Interviewer: The target is Abi-like protein from *Helcococcus kunzii*, possibly one domain of it, and the binder is an antibody Fv, with each chain numbered straight through from its first residue.

Target sequence: MELKEPLNFDKQINRLKEHKLRIDDPDYAKSILKEINYYRFTGYALEFRKNKCDSNFIDNTNFNMIYDIYRFDEDLRLLLLEYLLKIEIYYRTQIS

Starting design, HC and LC: VH: QVQLLQSGAELVRPGSSVKISCKASGYIFTHFEMHWVKQRPGQGLEWIGQIRPSVDYIHYNGNFRDKATLTADKSSSTAYMHLSSLTSEDSAVYFCARFSYDTNGFDYWGQGTLVTVSA VL: DIQMTQSPASLSVSVGETVTITCRASENIDDFLIWYQQKQGKSPQLLVYAANKLEDGVPSRFSGSGSGTQYSLKINSLQSEDFGSYYCQHVWILPFTFGAGTKLEIK

Backbone model:
């Protein structure tokens, strides 16, 4: 049985740089990857690749831009959850 | 149109502190980084640090870690820099500047705030 | 930290001349180099980004060049409005640092 070994955070940073992602603060980027993990981060990064066959990022793509998209998506999900909970409470009130 | 409007000149005594404001307009404040730059009279530019209002990220130049404190108020689109324990070495013009990911440079600057420290 | 060595510190030149300002980084900054112009009593203004790209509205007599650790700003056919101070800056890795500046004066 062969297990896929997770990259350490320094290797994750180097891999992103090798694909032309700009990282002006590697220590900060590592702290973010520890929080949300590499594969979730790269999932949000797909729109910034030159094309779907090229692993390199579009020119001027910055780690911070991708993290901002992650945070926007997270904030949107929390807002939508808030409204879904309000709708569910209203519906239950109408039934009773 | 993008505009960065800084608070007015300060004349202060050694050992005191000052808080400089930088009010942003004409863009979405939380979509950009705000940076601060020092310029002593007749001398060059020195980077102080940055703040990203969206995520509470702050990074200081080591030379300013014990001197400057950066904050931001998202509701008023205003960045602040607090300078403590002032000496004559702190007499300078201080700029806020917006960092753009499109250029990776400071595309808009405030008008500057003169701080004069004298006994 | 990356140090930026800018030369010359000052130039005294006439309108119509061509000048070159150089900037050397202490390590490779991969074209993450910015040039600013600062006129007397004003804020800096972005001239060139990514080592060789002109900001919108900057006259074509300005050009940036270089790579790795060596970069230059060239001003062809200098105009009276071009006098002032010029600064390079790297934006590669924090902290971002500036060159010491070049003061361009009328001869």
């Amino acid at each position: 049985m062969e297990l896929k070994e997770p990259l350490n955070f320094d290797k994750q940073i180097n891999r992103l740089k090798e694909h032309k992602l700009r990282i002006d603060d590697p220590d900060y980027a590592k702290s973010i990857l520890k929080e949300i993990n590499y594969y979730r981060f790269t999932g949000y990064a797909l729109e910034f690749r030159k094309n779907k066959c090229d692993s390199n990022f579009i020119d001027n793509t910055n780690f911070n831009m991708i993290y901002d998209i992650y945070r926007f998506d997270e904030d949107l999900r929390l807002l939508l959850l808030e409204y879904l909970l309000k709708i569910e409470i209203y519906y239950r009130t109408q039934i009773s | 149109q993008v505009q960065l409007l800084q608070s007015g000149a300060e004349l202060v005594r050694p050992g005191s502190s000052v808080k400089i404001s930088c009010k942003a307009s004409g863009y979405i404040f939380t979509h950009f980084e705000m940076h601060w730059v020092k310029q002593r009279p007749g001398q060059g530019l020195e980077w102080i640090g940055q703040i990203r209002p969206s995520v509470d990220y702050i990074h200081y130049n080591g030379n300013f870690r014990d001197k400057a404190t950066l904050t931001a108020d998202k509701s008023s689109s205003t960045a602040y820099m607090h300078l403590s324990s002032l000496t004559s070495e702190d007499s300078a013009v201080y700029f806020c500047a917006r960092f753009s990911y499109d250029t990776n440079g400071f595309d808009y600057w405030g008008q500057g705030t003169l701080v004069t420290v004298s006994a | 930290d990356i140090q930026m060595t800018q030369s010359p510190a000052s130039l005294s030149v006439s309108v119509g001349e061509t000048v070159t300002i150089t900037c050397r980084a202490s390590e490779n900054i991969d074209d993450f180099l910015i040039w600013y112009q600062q006129k007397q009593g004003k804020s800096p203004q972005l001239l060139v980004y990514a080592a060789n790209k002109l900001e919108d509205g900057v006259p074509s007599r300005f050009s940036g060049s270089g790579s790795g650790t060596q970069y230059s700003l060239k001003i062809n056919s200098l105009q009276s409005e071009d006098f002032g101070s010029y600064y390079c800056q790297h934006v590669w890795i924090l902290p971002f640092t500036f060159g010491a500046g070049t003061k361009l004066e009328i001869k």

No laboratory measurements lie behind this discussion: the structures and the binding effects are all computational predictions. The first replacement is LC I93L. What does the old residue do?

Designer: LC I93 sits in CDR-L3 and packs against target P26. With leucine there, predicted binding is about the same, so the starting design remains the running best. LC L93 still packs on P26 and also reaches target D24. The likely reason for so little change is that leucine and isoleucine are similar in size and equally greasy.

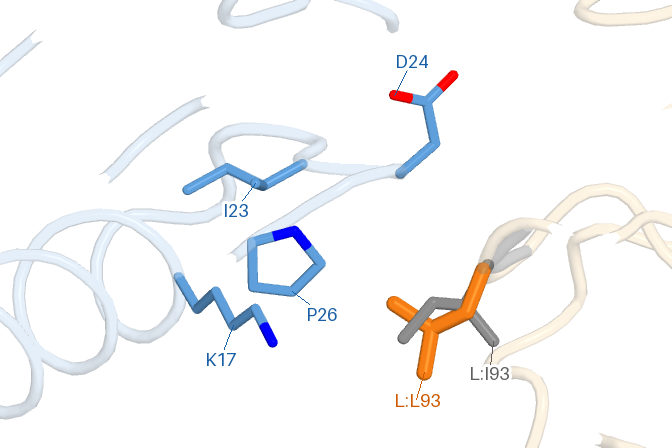
Close-up of LC I93L, with the old side chain in gray, the new one in orange and target residues K17, I23, D24 and P26 in blue. Dashes in these pictures mark polar contacts in a single prediction; a bond that most other predictions lack is treated as absent in the text.

Interviewer: Next is LC A50Y, in CDR-L2. What is alanine contributing?

Designer: Very little: LC A50 has no steady contact with the target. Tyrosine is predicted to improve binding by a large margin, and this variant becomes the running best. LC Y50 packs on target D59 and N60. Nearby, HC F99 now packs on R22, while HC T103 (through its backbone) and HC N104 (through its side chain) hydrogen-bond to N60. LC L94 gives up its packing on D25. Probably the large aromatic side chain fills space that alanine leaves empty, and the neighbouring HC loop settles along with it.

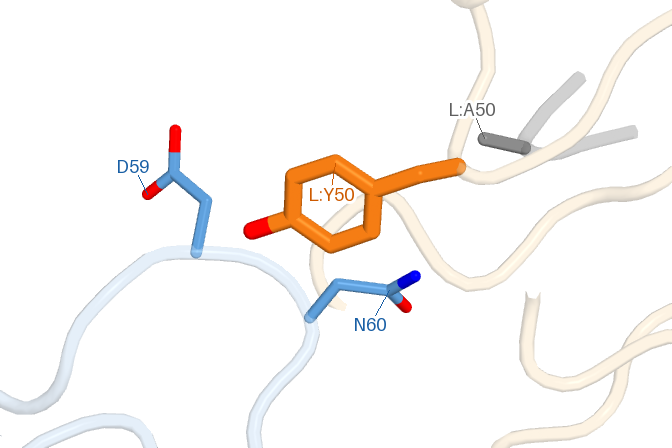
Close-up of LC A50Y, with target residues D59 and N60.

Interviewer: With LC Y50 in place, HC S54R changes CDR-H2. What does the serine touch?

Designer: HC S54 hydrogen-bonds to target R71. Predicted binding barely moves with arginine, and the running best stays as it is. HC R54 packs on D68 and F72 and forms a salt bridge with D75, but the bond to R71 is gone. One plausible reading is that the new attraction to an acidic residue is offset by placing a positive charge in the neighbourhood of R71.

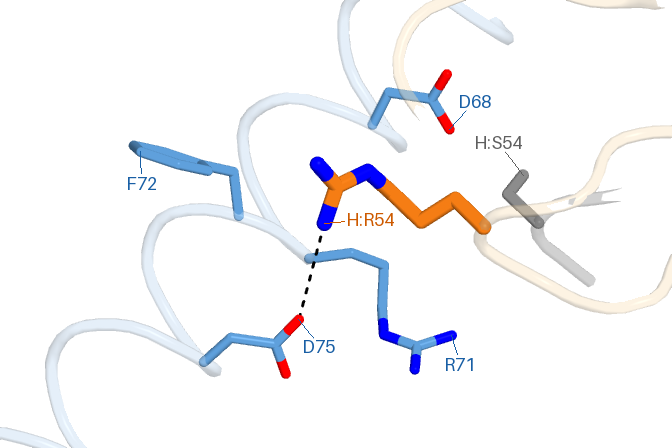
Close-up of HC S54R, with target residues D68, R71, F72 and D75.

Interviewer: HC Y101K puts a charged chain in CDR-H3. What is the tyrosine doing there?

Designer: HC Y101 lies against target N62, N64 and M65. The lysine variant has weaker predicted binding and is dropped. HC K101 keeps some packing on N64 and M65 and gains a salt bridge with D68, yet loses N62. The inference is that a flexible charged chain does not replace the broad surface of an aromatic ring here, even with a new ionic contact.

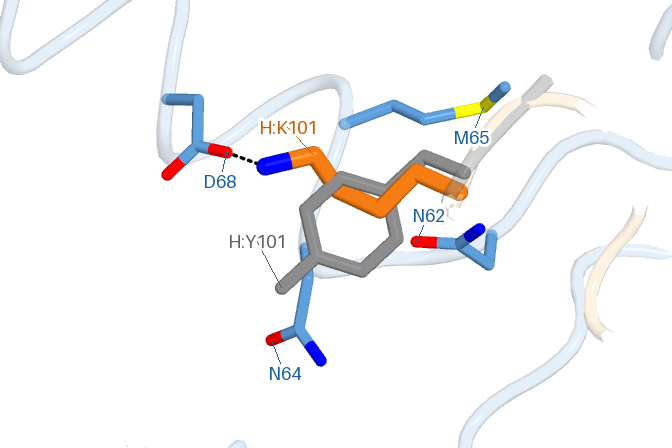
Close-up of HC Y101K, with target residues N62, N64, M65 and D68.

Interviewer: LC Y49F removes only a hydroxyl group, from a framework residue. Does LC Y49 meet the target?

Designer: Only at its edge, where it grazes N60. Phenylalanine leaves predicted binding essentially level, so LC Y49 is retained. LC F49 grazes N60 in the same way. The hydroxyl appears to do no important work at this position, which fits the absence of any hydrogen bond from it to the target.

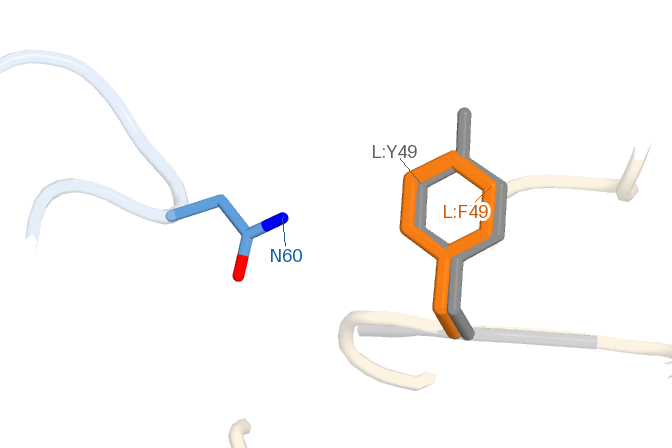
Close-up of LC Y49F, with target residue N60.

Interviewer: HC E33T takes a negative charge out of CDR-H1. What surrounds the glutamate?

Designer: There are two opposing features: HC E33 hydrogen-bonds to target N64, but it also sits close to D24, which carries the same charge. Threonine is predicted to impair binding, so the glutamate stays. HC T33 has no steady target contact. HC Y101 picks up hydrogen bonds to D24 and N64 but loses its packing on M65, and the contacts of HC F99 with R22 and HC D102 with N60 disappear. Threonine is probably too short to do glutamate's job, and relieving the like charges does not make up for that.

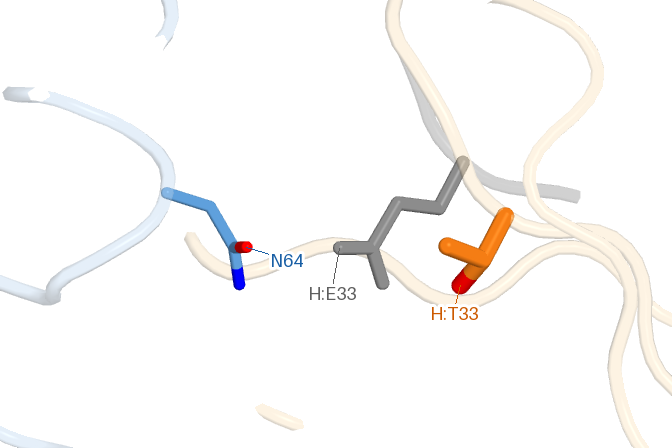
Close-up of HC E33T, with target residue N64.

Interviewer: Now back to CDR-L2, with LC Y50L. The tyrosine packs on D59 and N60; what does a greasy, non-aromatic side chain do?

Designer: Predicted binding is weaker, and LC Y50 remains in the running best. LC L50 still packs on N60 but no longer on D59. HC F99 also leaves R22, and the HC T103 backbone bond to N60 is lost. Leucine is smaller than tyrosine and has no ring, so it likely covers too little of this surface.

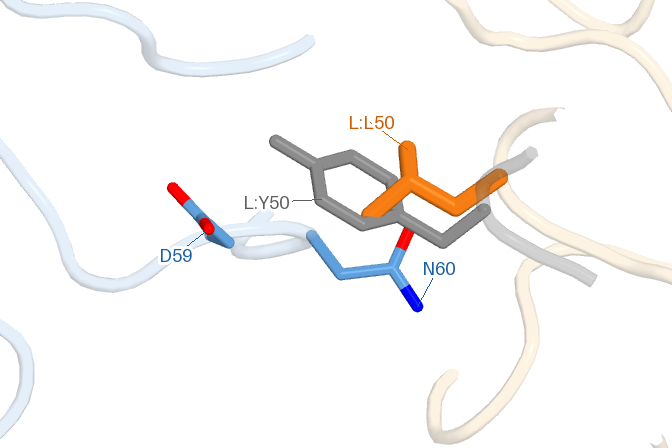
Close-up of LC Y50L, with target residues D59 and N60.

Interviewer: HC F99W enlarges an aromatic residue in CDR-H3. What does the phenylalanine contact?

Designer: HC F99 packs on target R22. The tryptophan variant comes out worse in the predictions and is not carried forward. HC W99 packs on R22 too, so the direct contact survives; the recorded loss is elsewhere, in the hydrogen bond from HC E33 to N64. Tryptophan's extra bulk may disturb the surroundings, but the contacts do not establish that.

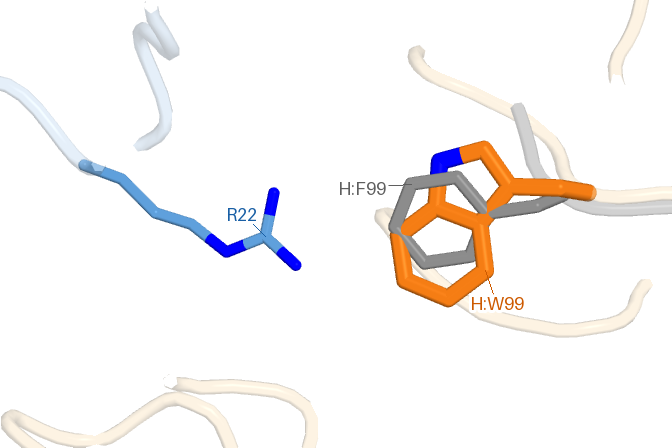
Close-up of HC F99W, with target residue R22.

Interviewer: LC Y50I tries a branched side chain where the tyrosine packs on D59 and N60. How does it fare?

Designer: It is predicted to impair binding, and the tyrosine stays. LC I50 keeps N60 but not D59. HC V55 gains packing on Y67, while HC F99 loses R22 and the backbone bonds of HC D102 and HC T103 to N60 vanish. As with leucine, a smaller side chain without a ring seems unable to hold this corner together.

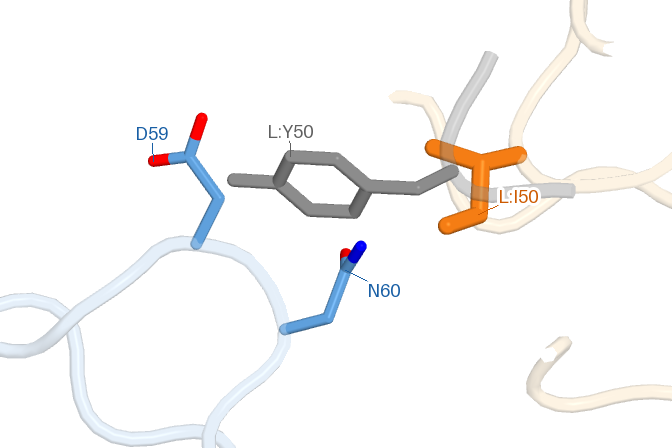
Close-up of LC Y50I, with target residues D59 and N60.

Interviewer: LC Y50T keeps a hydroxyl but gives up the ring and its packing on D59 and N60. Is that enough?

Designer: No: predicted binding is weaker here as well, and the running best is unchanged. LC T50 only brushes N60. HC R52, HC S54 and HC N104 find new hydrogen bonds, to the N64 backbone, D68 and R22 respectively. Against that, HC F99 leaves R22, and HC T103 and HC N104 lose bonds involving N60. Threonine is polar but small, which suggests that a hydroxyl alone cannot stand in for tyrosine's size.

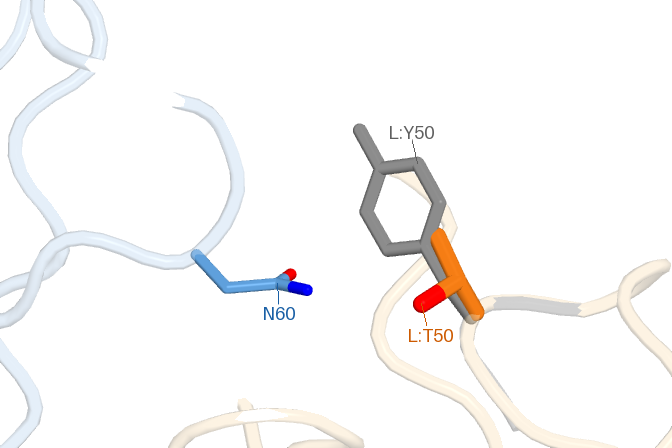
Close-up of LC Y50T, with the old binder laid onto the new pose and target residue N60.

Interviewer: HC F99Y adds a hydroxyl to the ring that packs on R22. What follows?

Designer: The predictions place this variant below the running best, so HC F99 is kept. HC Y99 hydrogen-bonds to R22, but the packing is no longer seen. Swapping ring packing for a polar contact seems a poor trade at this spot, though that is an inference from one altered contact.

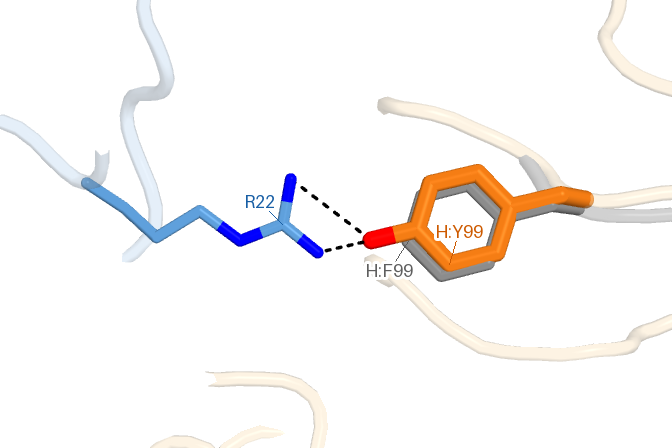
Close-up of HC F99Y, with target residue R22.

Interviewer: LC I93Y puts an aromatic residue where isoleucine packs on P26. Does the position care?

Designer: Apparently not much: predicted binding is close to unchanged, and the isoleucine stays. LC Y93 packs on D24 instead of P26, and its neighbour LC W92 gains packing on L21. The new contacts may simply balance the lost one.

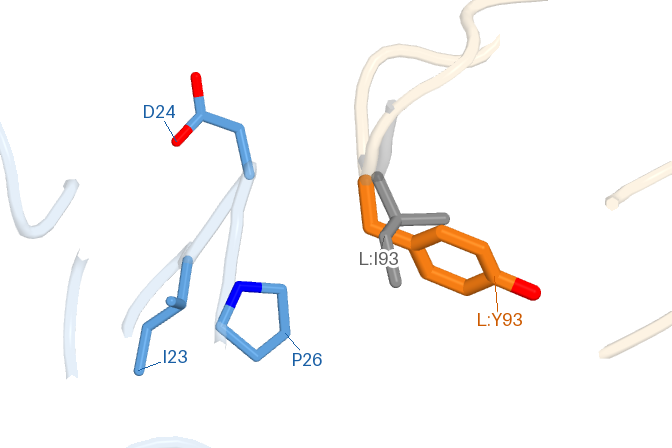
Close-up of LC I93Y, with target residues I23, D24 and P26.

Interviewer: HC N104D, in CDR-H3, exchanges an amide for an acid of nearly the same size. What does the asparagine hold?

Designer: HC N104 hydrogen-bonds to the N60 backbone and to the side chains of N60 and N62, and packs on N60. Aspartate is predicted to impair binding and is left behind. HC D104 turns to R22, with packing and a salt bridge, and its contacts with N60 and N62 are lost. So are HC F99's packing on R22, HC T103's backbone bond to N60 and LC F32's packing on N60. The negative charge is probably drawn to R22, at the expense of the asparagine pair.

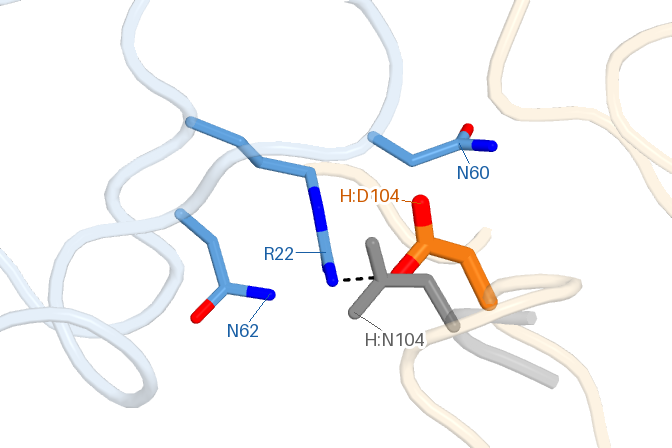
Close-up of HC N104D, with target residues R22, N60 and N62.

Interviewer: HC R52G strips a CDR-H2 residue of its whole side chain. What is the arginine doing?

Designer: HC R52 hydrogen-bonds to target N64 and packs on it. With glycine, predicted binding is far weaker, and the arginine is kept. The modelling does not settle on a binding arrangement that can be trusted, so no new contacts can be read from it. The likely cause is the loss of a long, positively charged side chain facing a surface rich in acidic and polar residues.

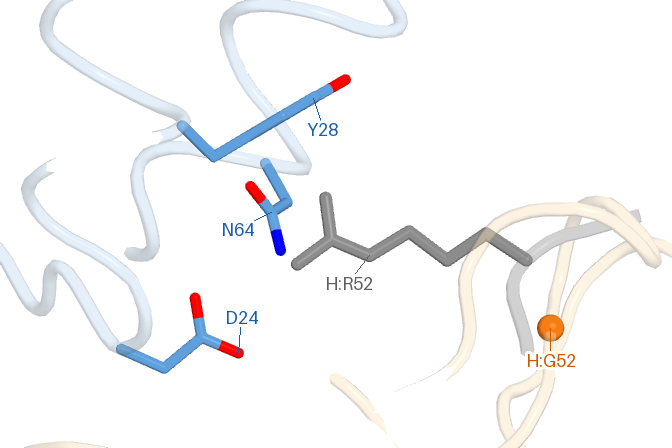
Close-up of HC R52G, with target residues D24, Y28 and N64.

Interviewer: LC L94N makes a greasy CDR-L3 position polar. What does the leucine touch?

Designer: LC L94 packs on target D24, and its backbone hydrogen-bonds to the D24 backbone. Asparagine is predicted to improve binding, and the variant with it becomes the running best. LC N94 keeps the backbone pairing and adds a side-chain hydrogen bond to the D24 backbone. HC Q50 gains a bond to D24, and LC W92 packs on K17 and L21, while HC E33 loses its bond to N64. A polar amide plausibly suits the surroundings of an aspartate better than leucine does.

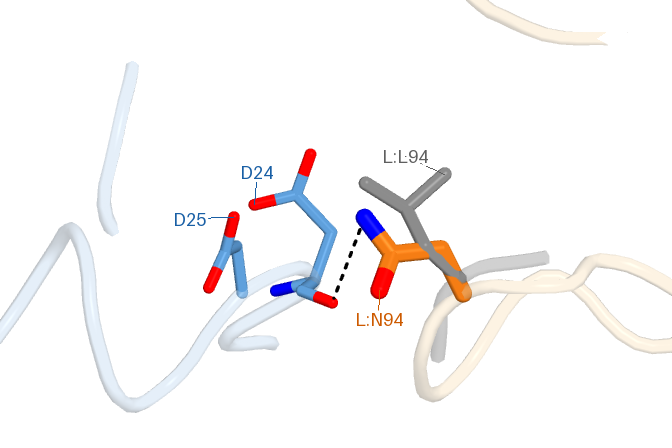
Close-up of LC L94N, with target residues D24 and D25.

Interviewer: Starting from that, HC Y57S shrinks a CDR-H2 tyrosine. What is at stake?

Designer: HC Y57 hydrogen-bonds to target D25 and packs on D25 and Y28. The serine variant has far weaker predicted binding, so the tyrosine remains. HC S57 merely skims Y28, and the contacts with D25 are gone. Serine is probably too small to span the distance that tyrosine covers.

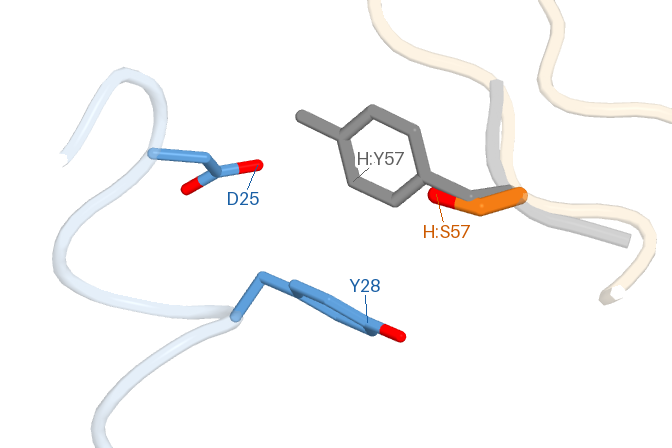
Close-up of HC Y57S, with target residues D25 and Y28.

Interviewer: LC F96L replaces a ring at the end of CDR-L3. What does the phenylalanine meet?

Designer: LC F96 packs on target D24. Predicted binding is stronger with leucine, which joins LC Y50 and LC N94 in the running best. LC L96 itself makes only slight contact with R22. Elsewhere, HC E33 regains its bond to N64, HC R52 packs on N64 and HC N104 packs on N62. The salt bridge from HC R52 to D24, the packing of HC N104 on R22 and the LC N94 side-chain bond to D24 are lost. The smaller side chain may let its neighbours settle differently, but this mixed exchange does not clearly explain the gain.

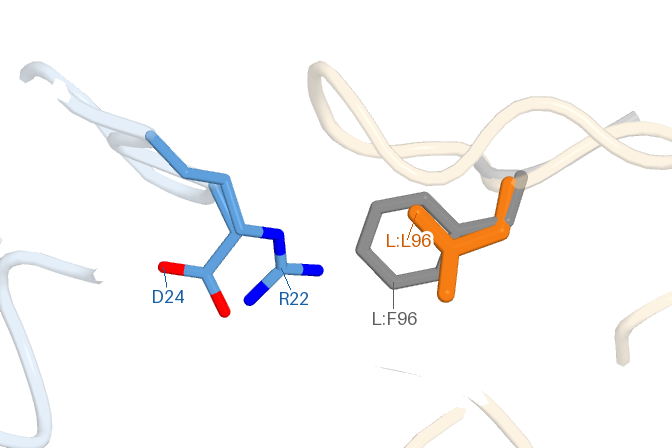
Close-up of LC F96L, with target residues R22 and D24.

Interviewer: HC N104H returns to the asparagine that bonds to N60 and N62 and packs on both. Can histidine do the same work?

Designer: Only in part. Predicted binding is weaker, and HC N104 stays. HC H104 still packs on and hydrogen-bonds to N60 and N62, and adds packing on R22. Missing are the side-chain bond to the N60 backbone and HC T103's backbone bond to N60. Histidine's larger ring probably fits less neatly than the compact amide.

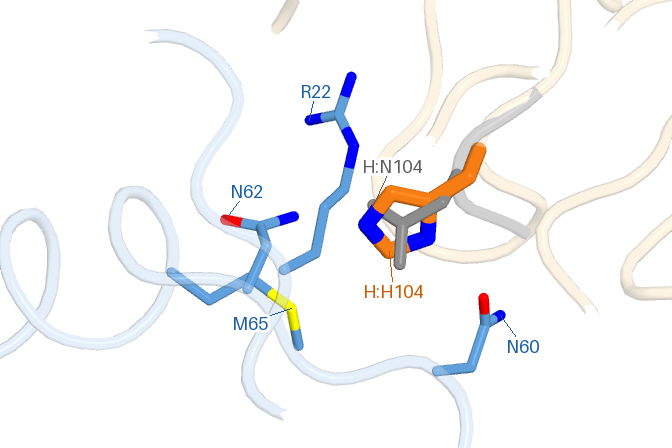
Close-up of HC N104H, with target residues R22, N60, N62 and M65.

Interviewer: Which design stands as the overall best, and how does it compare with the start?

Designer: It is the running best carrying LC A50Y + L94N + F96L, with HC unchanged. Its predicted binding is far stronger than the starting design's, and its modelled interface is confident. Whether it binds in reality is unknown.

Final design, HC and LC: VH: QVQLLQSGAELVRPGSSVKISCKASGYIFTHFEMHWVKQRPGQGLEWIGQIRPSVDYIHYNGNFRDKATLTADKSSSTAYMHLSSLTSEDSAVYFCARFSYDTNGFDYWGQGTLVTVSA VL: DIQMTQSPASLSVSVGETVTITCRASENIDDFLIWYQQKQGKSPQLLVYYANKLEDGVPSRFSGSGSGTQYSLKINSLQSEDFGSYYCQHVWINPLTFGAGTKLEIK

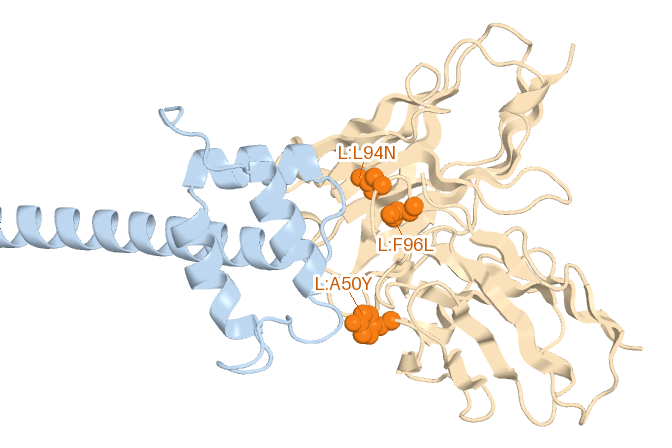
The whole final complex, with the target in pale blue, the binder in pale orange and the side chains that differ from the start as orange spheres.

Interviewer: What does this target want from a binder?

Designer: The predictions favor an aromatic, tyrosine-sized side chain at LC 50, against D59 and N60; leucine, isoleucine and threonine all fall short there. They favor compact asparagine at HC 104, facing N60 and N62, over an acid that turns to R22 or a bulkier histidine. At HC 99, phenylalanine against R22 does better than tryptophan or tyrosine.

In CDR-H2, the predictions favor keeping the long, positive HC R52 near N64 and D68, and the large HC Y57 on D25 and Y28. Cutting either down to a tiny residue costs the most of anything tried, though milder changes there are untested. HC Y101 favors an aromatic surface over lysine, and HC E33 is better kept than changed to threonine, despite the like charge of D24.

Around D24, polar asparagine at LC 94 is favored over leucine. Leucine at LC 96 is favored over phenylalanine, for reasons the contacts leave open. LC 93 tolerates leucine or tyrosine, LC 49 tolerates phenylalanine and HC 54 tolerates arginine, with no clear gain from any of them. The broader caution is that a new salt bridge is not enough by itself: at HC 101 and HC 104 it comes with lost packing or hydrogen bonds and weaker predicted binding, and at HC 54 it brings no clear benefit.